# Shaping a nanobody against NusG

The target is the transcription termination factor NusG from Thermoanaerobacterium, or possibly one domain of it.

Target sequence: MEKWYAVQTFTNQEEKVREKLIKLGIINVAIPTTTEIITKNGKEKIKTIKKYPNYVFFKAEMTAQNWHKIKNIQEVMWFTNVDAIPAPLTNEEVLRLQLEENLKRT

The site of interest spans several strands, their surrounding loops and a stretch of helix. The binder is a nanobody with three variable loops, CDR1, CDR2 and CDR3.

Starting nanobody: EVQLVESGGGLVQAGGSLRLFCAASGFPVDTRLMAWLRQAPGKRREWVALIDIVGRTYYADSVKDRFTISRDNAKNTVSLQMNSLKPEDTAIYFCARGRGPDADLWGQGTQVTVSS

This is the structural model for those sequences.
Amino acid sequence: MEKWYAVQTFTNQEEKVREKLIKLGIINVAIPTTTEIITKNGKEKIKTIKKYPNYVFFKAEMTAQNWHKIKNIQEVMWFTNVDAIPAPLTNEEVLRLQLEENLKRT
Amino acid sequence: EVQLVESGGGLVQAGGSLRLFCAASGFPVDTRLMAWLRQAPGKRREWVALIDIVGRTYYADSVKDRFTISRDNAKNTVSLQMNSLKPEDTAIYFCARGRGPDADLWGQGTQVTVSS
Repeated sequence: MEKWYAVQTFTNQEEKVREKLIKLGIINVAIPTTTEIITKNGKEKIKTIKKYPNYVFFKAEMTAQNWHKIKNIQEVMWFTNVDAIPAPLTNEEVLRLQLEENLKRT
Repeated sequence: EVQLVESGGGLVQAGGSLRLFCAASGFPVDTRLMAWLRQAPGKRREWVALIDIVGRTYYADSVKDRFTISRDNAKNTVSLQMNSLKPEDTAIYFCARGRGPDADLWGQGTQVTVSS
């Protein structure tokens, strides 16, 4: 049964982490964005920004094997004693972060 | 204007407890990774505790099971409960947005002194 998880990345490495997750066979990966309207030379321009900088979210059936592969991604940040499989996001967290909605937009 | 303001530092005897507060303004604390770091005299600044956007917590081995980081989204604050304090916990404690090397916002720091 697949559940949502979050990993932290170094700044501006979110897309690289997404690519590496996909290479591991994890296809449902979200990097939530929002839009910002900026004015440049008197002309409005839509700019896409990351809603949660330094975070990548993904759906997976998390096993110890998958976790070891994910934590060894160079661009993923982790702290001492992070050998345990992280808990999945709750349904409330998934809804608050709009993760299913973000997948539909991509 | 974004800022972080720490409070709650002070002098406490070994074995005692202290609670630090970090008030954030200009951004919601639950959209960013928030951390407590500390710097003891003559030492490098080290991370202590971290809370991510979904409320998961992480601790340095030296404070695990003694310190608890928490977040109050309604008050837009991050707290550090420090129990079973030791003299080696003496340091200036900083609230940060981000984890040490990648932090982009820091508070002024609050002194914690643990006497024997």

All structures and binding changes described here are computed, and none is measured. Numbering runs sequentially along each chain and follows no antibody scheme. Each step makes one or more substitutions in the reference, the best design so far, and is compared with it.

## Single positions across the three loops

Step 1 makes R32K in CDR1. The starting nanobody has no reliably modelled position on the target, so Arg32 has no known partners. The substitution is predicted to weaken binding and is dropped. The variant cannot be placed either, leaving no contacts to explain the result.

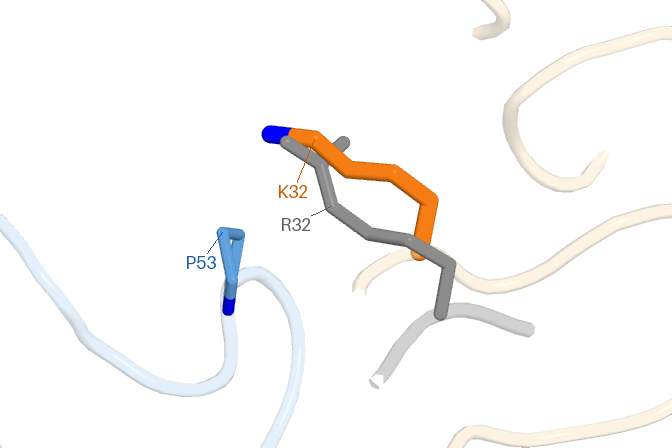
R32K near target Pro53, with the old side chain in gray, the new one in orange and target residues in blue. These views use one predicted model apiece and draw its polar contacts as dashes; the discussion ignores those that don't recur across predictions.

Step 2 tries I53F in CDR2, where the contacts of Ile53 are likewise unknown. The larger, aromatic side chain is predicted to be harmful. The pose stays uncertain, and the starting design remains the reference.

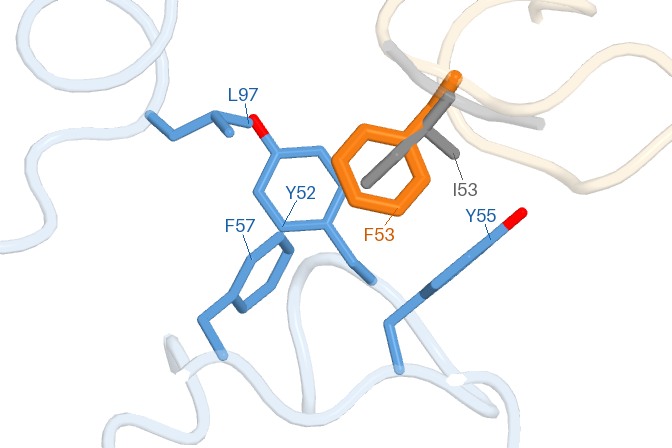
I53F with target Tyr52, Tyr55, Phe57 and Leu97.

Step 3 introduces G98N, replacing a CDR3 glycine with no assignable contacts. This is predicted to strengthen binding, and the variant becomes the reference. A credible pose emerges in which binder Asn98 hydrogen-bonds to target Gln8 and Asn54. The amide offers polar groups that glycine lacks, and may also make the loop less floppy.

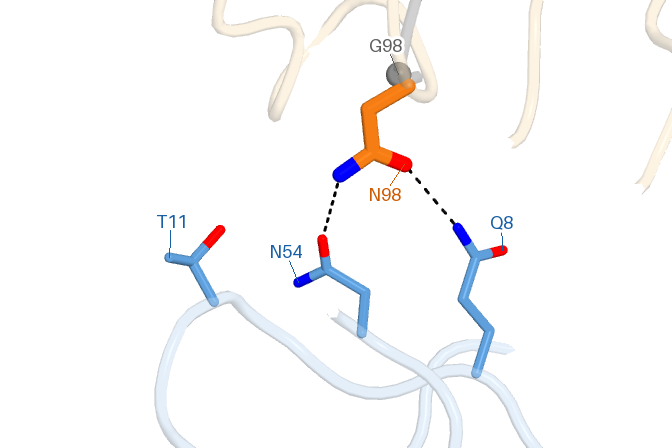
G98N with target Gln8, Thr11 and Asn54.

## The target's strands, loops and helix

Step 4 combines L33Q, D52T and R99K. Binder Leu33 rests on target Phe79, and binder Asp52 grazes target Tyr55. Binder Arg99 lies against target Met77 and Phe79 and hydrogen-bonds to the backbone of Trp78. The trio is predicted to weaken binding greatly and is discarded. No dependable pose remains. Lost packing around Phe79 could contribute, but no single substitution can be blamed.

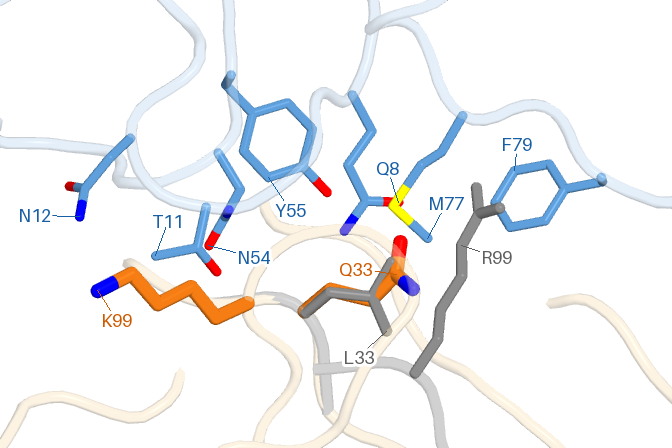
R99K and L33Q laid onto the earlier design's pose, near target Tyr55, Met77 and Phe79.

Step 5 pairs V54F with D102N. Binder Val54 touches Glu93 and Leu97 on the target helix, while binder Asp102 sits against target Phe10 and Met77. Together they are predicted to strengthen binding greatly, and both are carried forward.

Binder Phe54 keeps the helix contacts and also reaches target Ala6, Phe57 and Leu89, apparently filling a mostly hydrophobic patch better than valine. Binder Asn102 stays on target Phe10 and hydrogen-bonds to the backbone of Thr9 and Thr11, as well as the Thr11 side chain. Unlike aspartate, asparagine can donate hydrogen bonds as well as accept them. Elsewhere, binder Pro101 meets target Phe10, while hydrogen bonds from binder Arg56 to target Pro88 and from binder Asn98 to target Gln8 disappear. Either substitution, or both, could drive the gain.

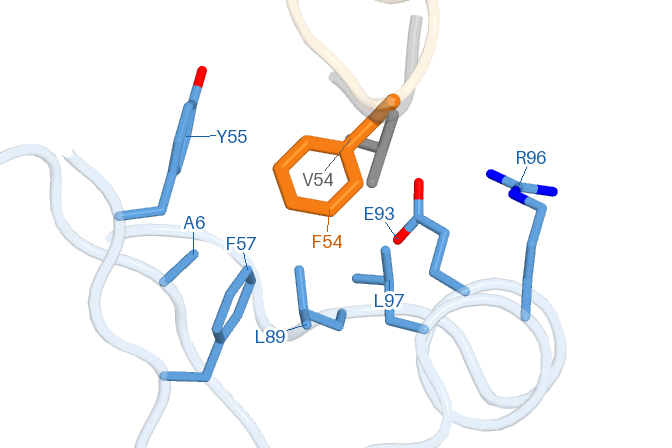
V54F with target Ala6, Phe57, Leu89, Glu93 and Leu97.

Step 6 changes all three loops through T31R, F54Y and P101R. Binder Thr31 contacts target Tyr52, binder Phe54 occupies the patch beside the helix, and binder Pro101 leans on target Phe10. The set is predicted to be very harmful and is not kept. With no trustworthy pose, the effects of two added charges and a hydroxyl remain unexplained.

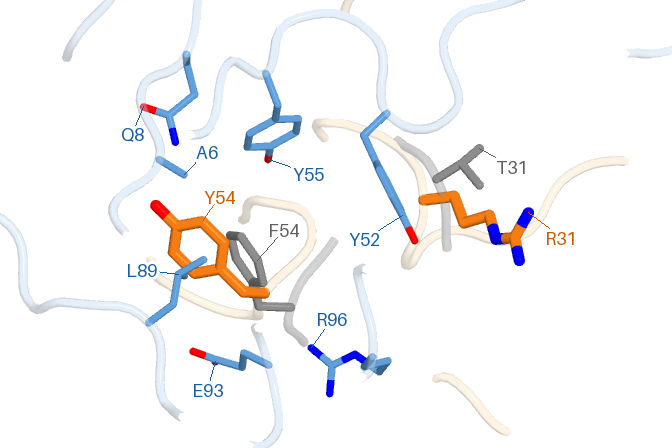
F54Y and T31R with target Ala6, Tyr52, Tyr55, Leu89 and Glu93.

Step 7 couples F54Y with R99W. Binder Phe54 touches target Ala6, Phe57, Leu89, Glu93 and Leu97, and binder Arg99 touches target Met77 and Phe79. Binding is predicted to weaken, so the reference stands. Binder Trp99 keeps the arginine's partners and adds target Trp78 and a hydrogen bond to Gln8, but binder Tyr54 loses target Phe57 and Leu97. The hydroxyl may suit that greasy patch poorly, although it is not tested alone.

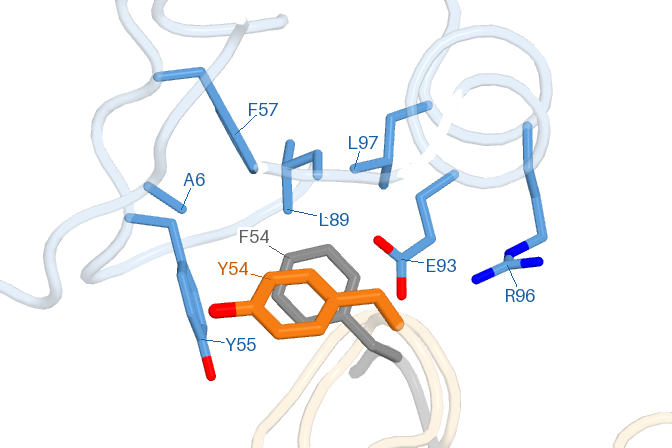
F54Y with target Ala6, Phe57, Leu89, Glu93 and Leu97.

Step 8 swaps two arginines for tryptophans, R32W and R56W. Binder Arg32 rests against target Pro53, and binder Arg56 forms a salt bridge with target Glu93. The pair is predicted to weaken binding sharply and is set aside. The nanobody no longer has a clear placement. Tryptophan cannot make the salt bridge, and either bulky ring may be hard to accommodate.

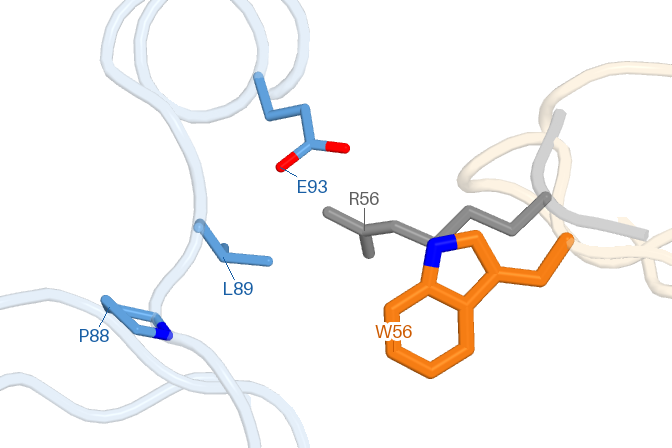
R56W with target Pro88, Leu89 and Glu93.

## Around target Phe10, Met77 and the tyrosines

Step 9 brings together D30Q, R99N and N102T. Binder Asp30 only brushes target Tyr52, binder Arg99 covers target Met77 and Phe79, and binder Asn102 grips the target loop from Thr9 to Thr11. This combination is predicted to be strongly harmful and is dropped. Its pose is unresolved, but the shorter side chains at binder positions 99 and 102 may fail to reach their former partners.

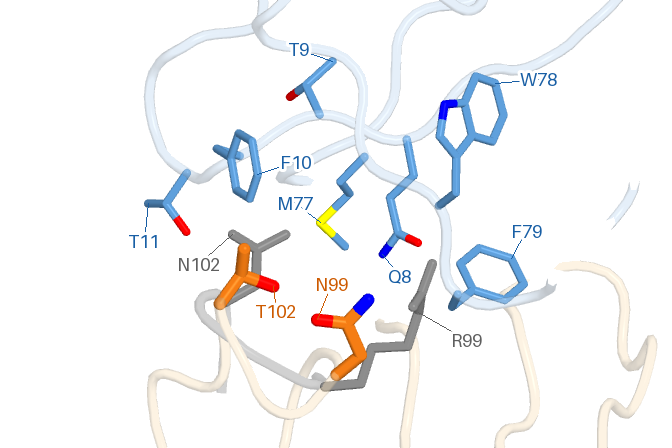
N102T and R99N with target Thr9, Phe10, Thr11, Met77 and Phe79.

Step 10 tests P101R alone, replacing the binder proline that lies on target Phe10. It is predicted to weaken binding substantially, and the reference is unchanged. Binder Arg101 instead contacts target Met77 and hydrogen-bonds to the backbone of Trp78. Its neighbours shift too: Arg99 moves from target Phe79 to Thr11, and the Gly100 backbone replaces Asn98 in bonding to target Asn54. Binder Tyr58 also leaves target Phe79. In this sequence context, arginine seems to push CDR3 into a less favorable arrangement.

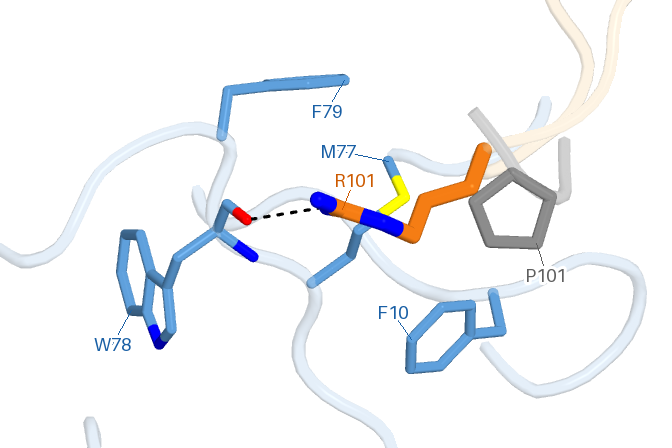
P101R with target Phe10, Met77, Trp78 and Phe79.

Step 11 makes I53Y, N98D and N102E. Binder Ile53 nestles against target Tyr52 and Tyr55, binder Asn98 bonds to target Asn54, and binder Asn102 bonds to target Thr9 and Thr11. The changes are predicted to be very harmful, and none is retained. No reliable complex results. Turning two amides into acids removes hydrogen-bond donors, and the tyrosine may crowd its neighbours.

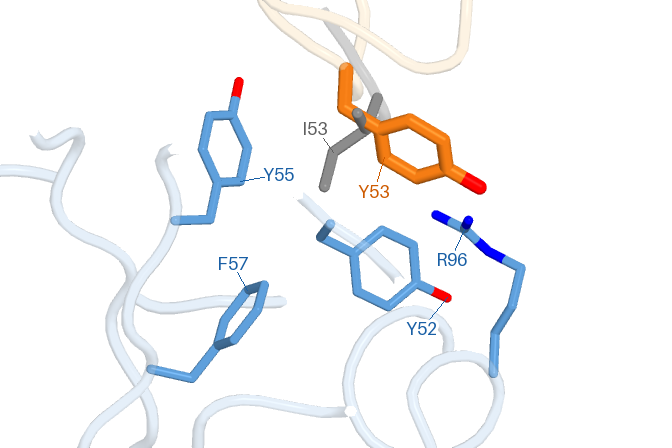
I53Y with target Tyr52, Tyr55, Phe57 and Arg96.

Step 12 tries Y58F, R99Q and P101S. Binder Tyr58 and Arg99 both touch target Phe79, with the arginine also on Met77, while binder Pro101 meets target Phe10. A large weakening of binding is predicted, so the reference holds. The pose becomes uncertain, perhaps because several packing residues are trimmed at once.

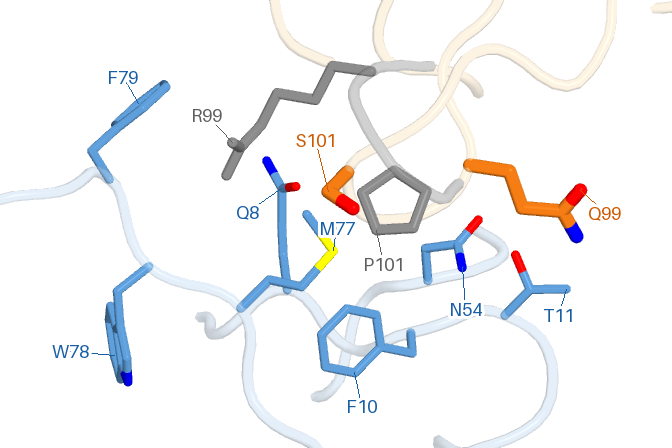
R99Q and P101S laid onto the earlier design's pose, near target Phe10, Met77 and Phe79.

Step 13 combines L33M, R99K and P101L. Binder Leu33 now makes only glancing contact with target Gln8 and Tyr55. Binder Arg99 lies on target Met77 and Phe79, and binder Pro101 on target Phe10. This variant is predicted to be much weaker in binding and is discarded. It has no settled pose to explain why, but preserving charge is evidently not enough here.

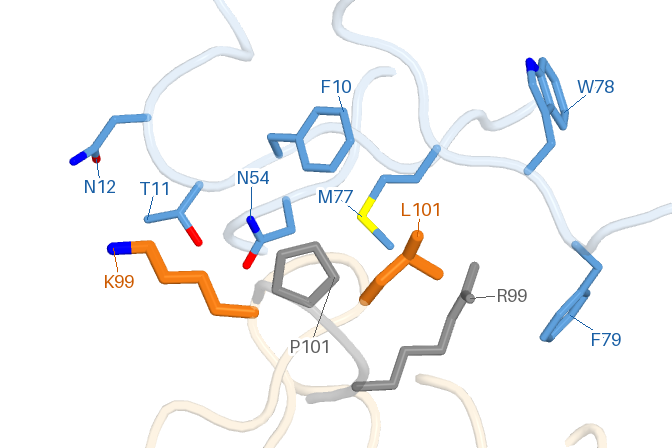
R99K and P101L laid onto the earlier design's pose, near target Phe10, Met77 and Phe79.

Step 14 makes the single substitution I53S, at the binder isoleucine beside target Tyr52 and Tyr55. Serine is predicted to be highly harmful, and isoleucine stays. The variant loses its defined placement, probably because a small polar group cannot replace a branched hydrocarbon against aromatic rings.

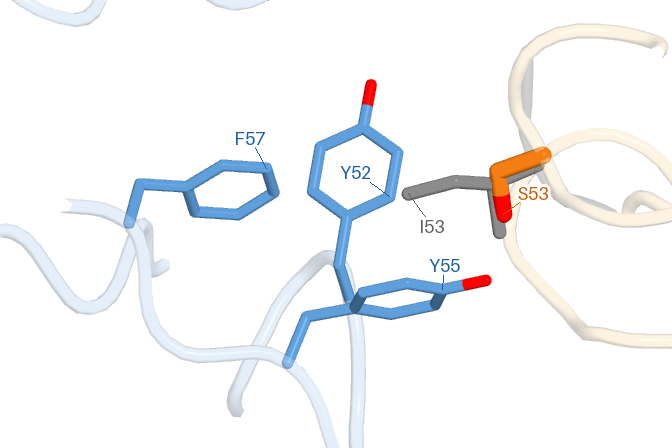
I53S with target Tyr52, Tyr55 and Phe57.

## CDR2 and CDR3 across the target's strands

Step 15 introduces D52E, R99I and P101R. Binder Asp52 scarcely reaches target Tyr55, binder Arg99 contacts target Met77 and Phe79, and binder Pro101 contacts target Phe10. The combination is predicted to strengthen binding greatly and becomes the reference.

Binder Glu52, one carbon longer than aspartate, hydrogen-bonds to target Gln8, Tyr55 and Thr80 and lies against Trp78 and Thr80. Binder Ile99 keeps target Met77, and binder Arg101 rests on target Phe10. The wider interface adjusts: binder Leu33 and Leu50 gain target Trp78, while binder Leu50 and Tyr58 leave target Phe79. The backbone of binder Ile53 now bonds to target Tyr55, and binder Phe54 loses target Phe57.

The glutamate's reach is a plausible explanation, though no variant isolates it. P101R, predicted to be harmful alone, sits differently here, suggesting that its effect depends on its neighbours or is outweighed by them.

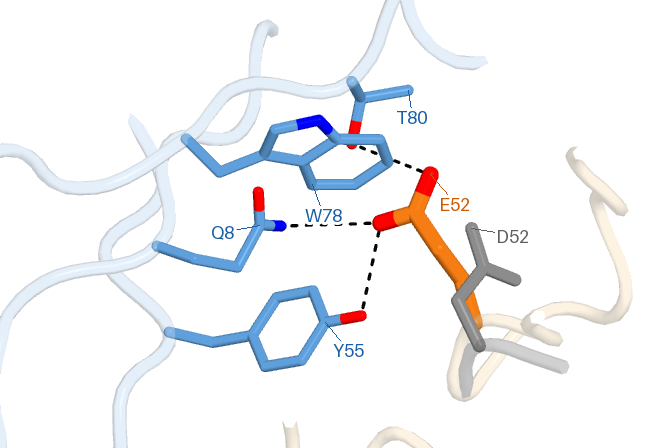
D52E with target Gln8, Tyr55, Trp78 and Thr80.

Step 16 pairs L33E with I53L. Binder Leu33 leans on target Trp78. Binder Ile53 touches target Tyr52, Tyr55 and Leu97, with a backbone hydrogen bond to Tyr55. The pair is predicted to weaken binding severely and is dropped. No convincing pose survives. A new acid near binder Glu52 could be costly, as could leucine's different branching.

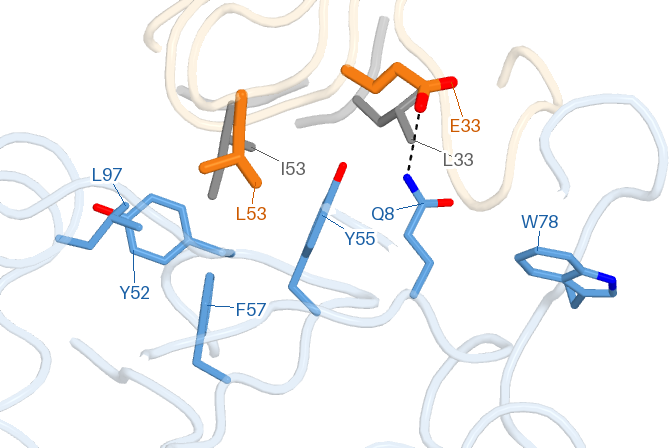
I53L and L33E with target Tyr52, Tyr55, Trp78 and Leu97.

Step 17 alters CDR3 with N98D, I99Y and N102H. Binder Asn98 bonds to target Asn54, and binder Ile99 touches target Met77. Binder Asn102 bonds to target Thr9 and Thr11 while contacting Phe10 and Met77. These substitutions are predicted to be very harmful and are not adopted.

Binder Asp98 keeps its hydrogen bond, but His102 retains only the packing. Binder Tyr99 and Leu50 move onto target Phe79, binder Ile53 gains target Phe57, and binder Leu33, Leu50 and Glu52 all lose target Trp78. The missing loop bonds and Trp78 contacts likely outweigh the additions.

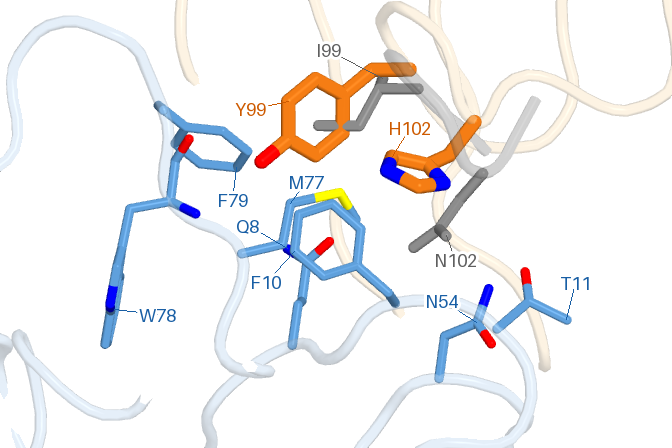
N102H and I99Y with target Phe10, Thr11, Met77, Trp78 and Phe79.

Step 18 alters CDR2 with I53V, F54L and R56H. Binder Ile53 contacts target Tyr52, Tyr55 and Leu97, and binder Phe54 contacts target Tyr55, Thr80, Leu89, Glu93 and Leu97. Binder Arg56 touches target Thr80, bonds to the Pro88 backbone and pairs with Glu93. The trio is predicted to weaken binding, leaving the reference in place.

Binder Val53 and Leu54 both fall short of target Leu97, and Leu54 also loses target Tyr55. Binder His56 keeps only target Thr80. Binder Leu33 and Glu52 slip off target Trp78, and the glutamate's bond to target Gln8 breaks. The shorter side chains appear to loosen the hold on the helix.

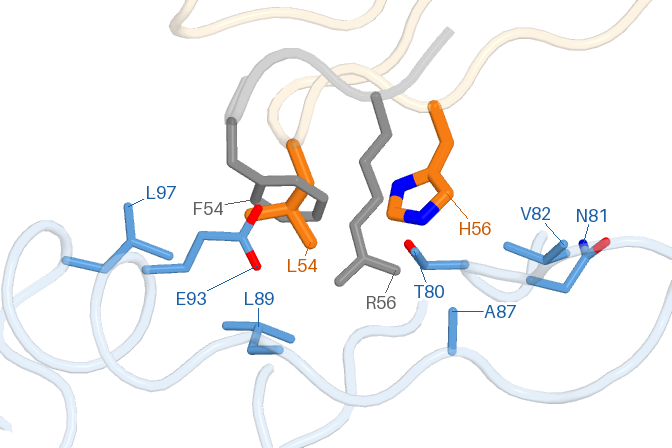
F54L and R56H with target Thr80, Leu89, Glu93 and Leu97.

## The whole interface

The best design overall comes from step 15 and carries D52E, V54F, G98N, R99I, P101R and D102N. It has a confidently modelled interface and is predicted to bind far more strongly than the start.

Final nanobody: EVQLVESGGGLVQAGGSLRLFCAASGFPVDTRLMAWLRQAPGKRREWVALIEIFGRTYYADSVKDRFTISRDNAKNTVSLQMNSLKPEDTAIYFCARNIGRNADLWGQGTQVTVSS

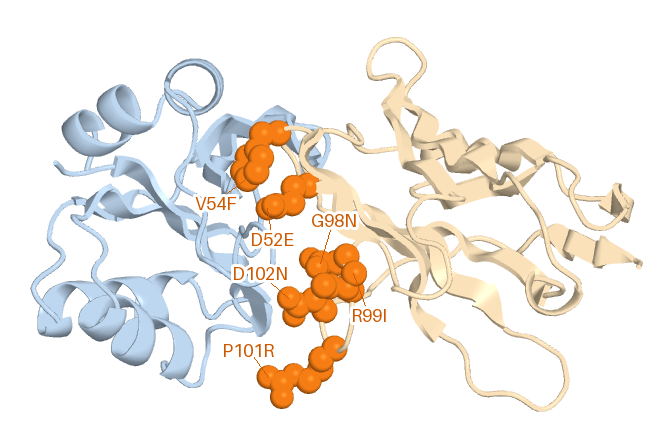
The final complex, with the target in pale blue, the binder in pale orange and side chains that differ from the start as orange spheres.

Against this target, the predictions favor a CDR2 that combines hydrophobic packing with long polar side chains. Binder Ile53 and Phe54 cover the surface running from target Tyr52 and Tyr55 to Leu89 and Leu97. Binder Glu52 reaches target Gln8, Tyr55 and Thr80, and binder Arg56 supplies a positive charge for target Glu93. Binder Leu33, Leu50 and Tyr58 add nonpolar surface around target Trp78.

In CDR3, they favor small neutral amides: Asn98 for target Asn54, and Asn102 for target Thr9 and Thr11. Between them, binder Ile99 and Arg101 lie against target Met77 and Phe10, a pairing supported only alongside binder Glu52.

They disfavor serine at binder position 53, and P101R on its own. More tentatively, since these changes come in groups, they argue against polar residues at binder position 33, tyrosine or leucine at 54, losing the arginine at 56, and replacing the asparagine at 102.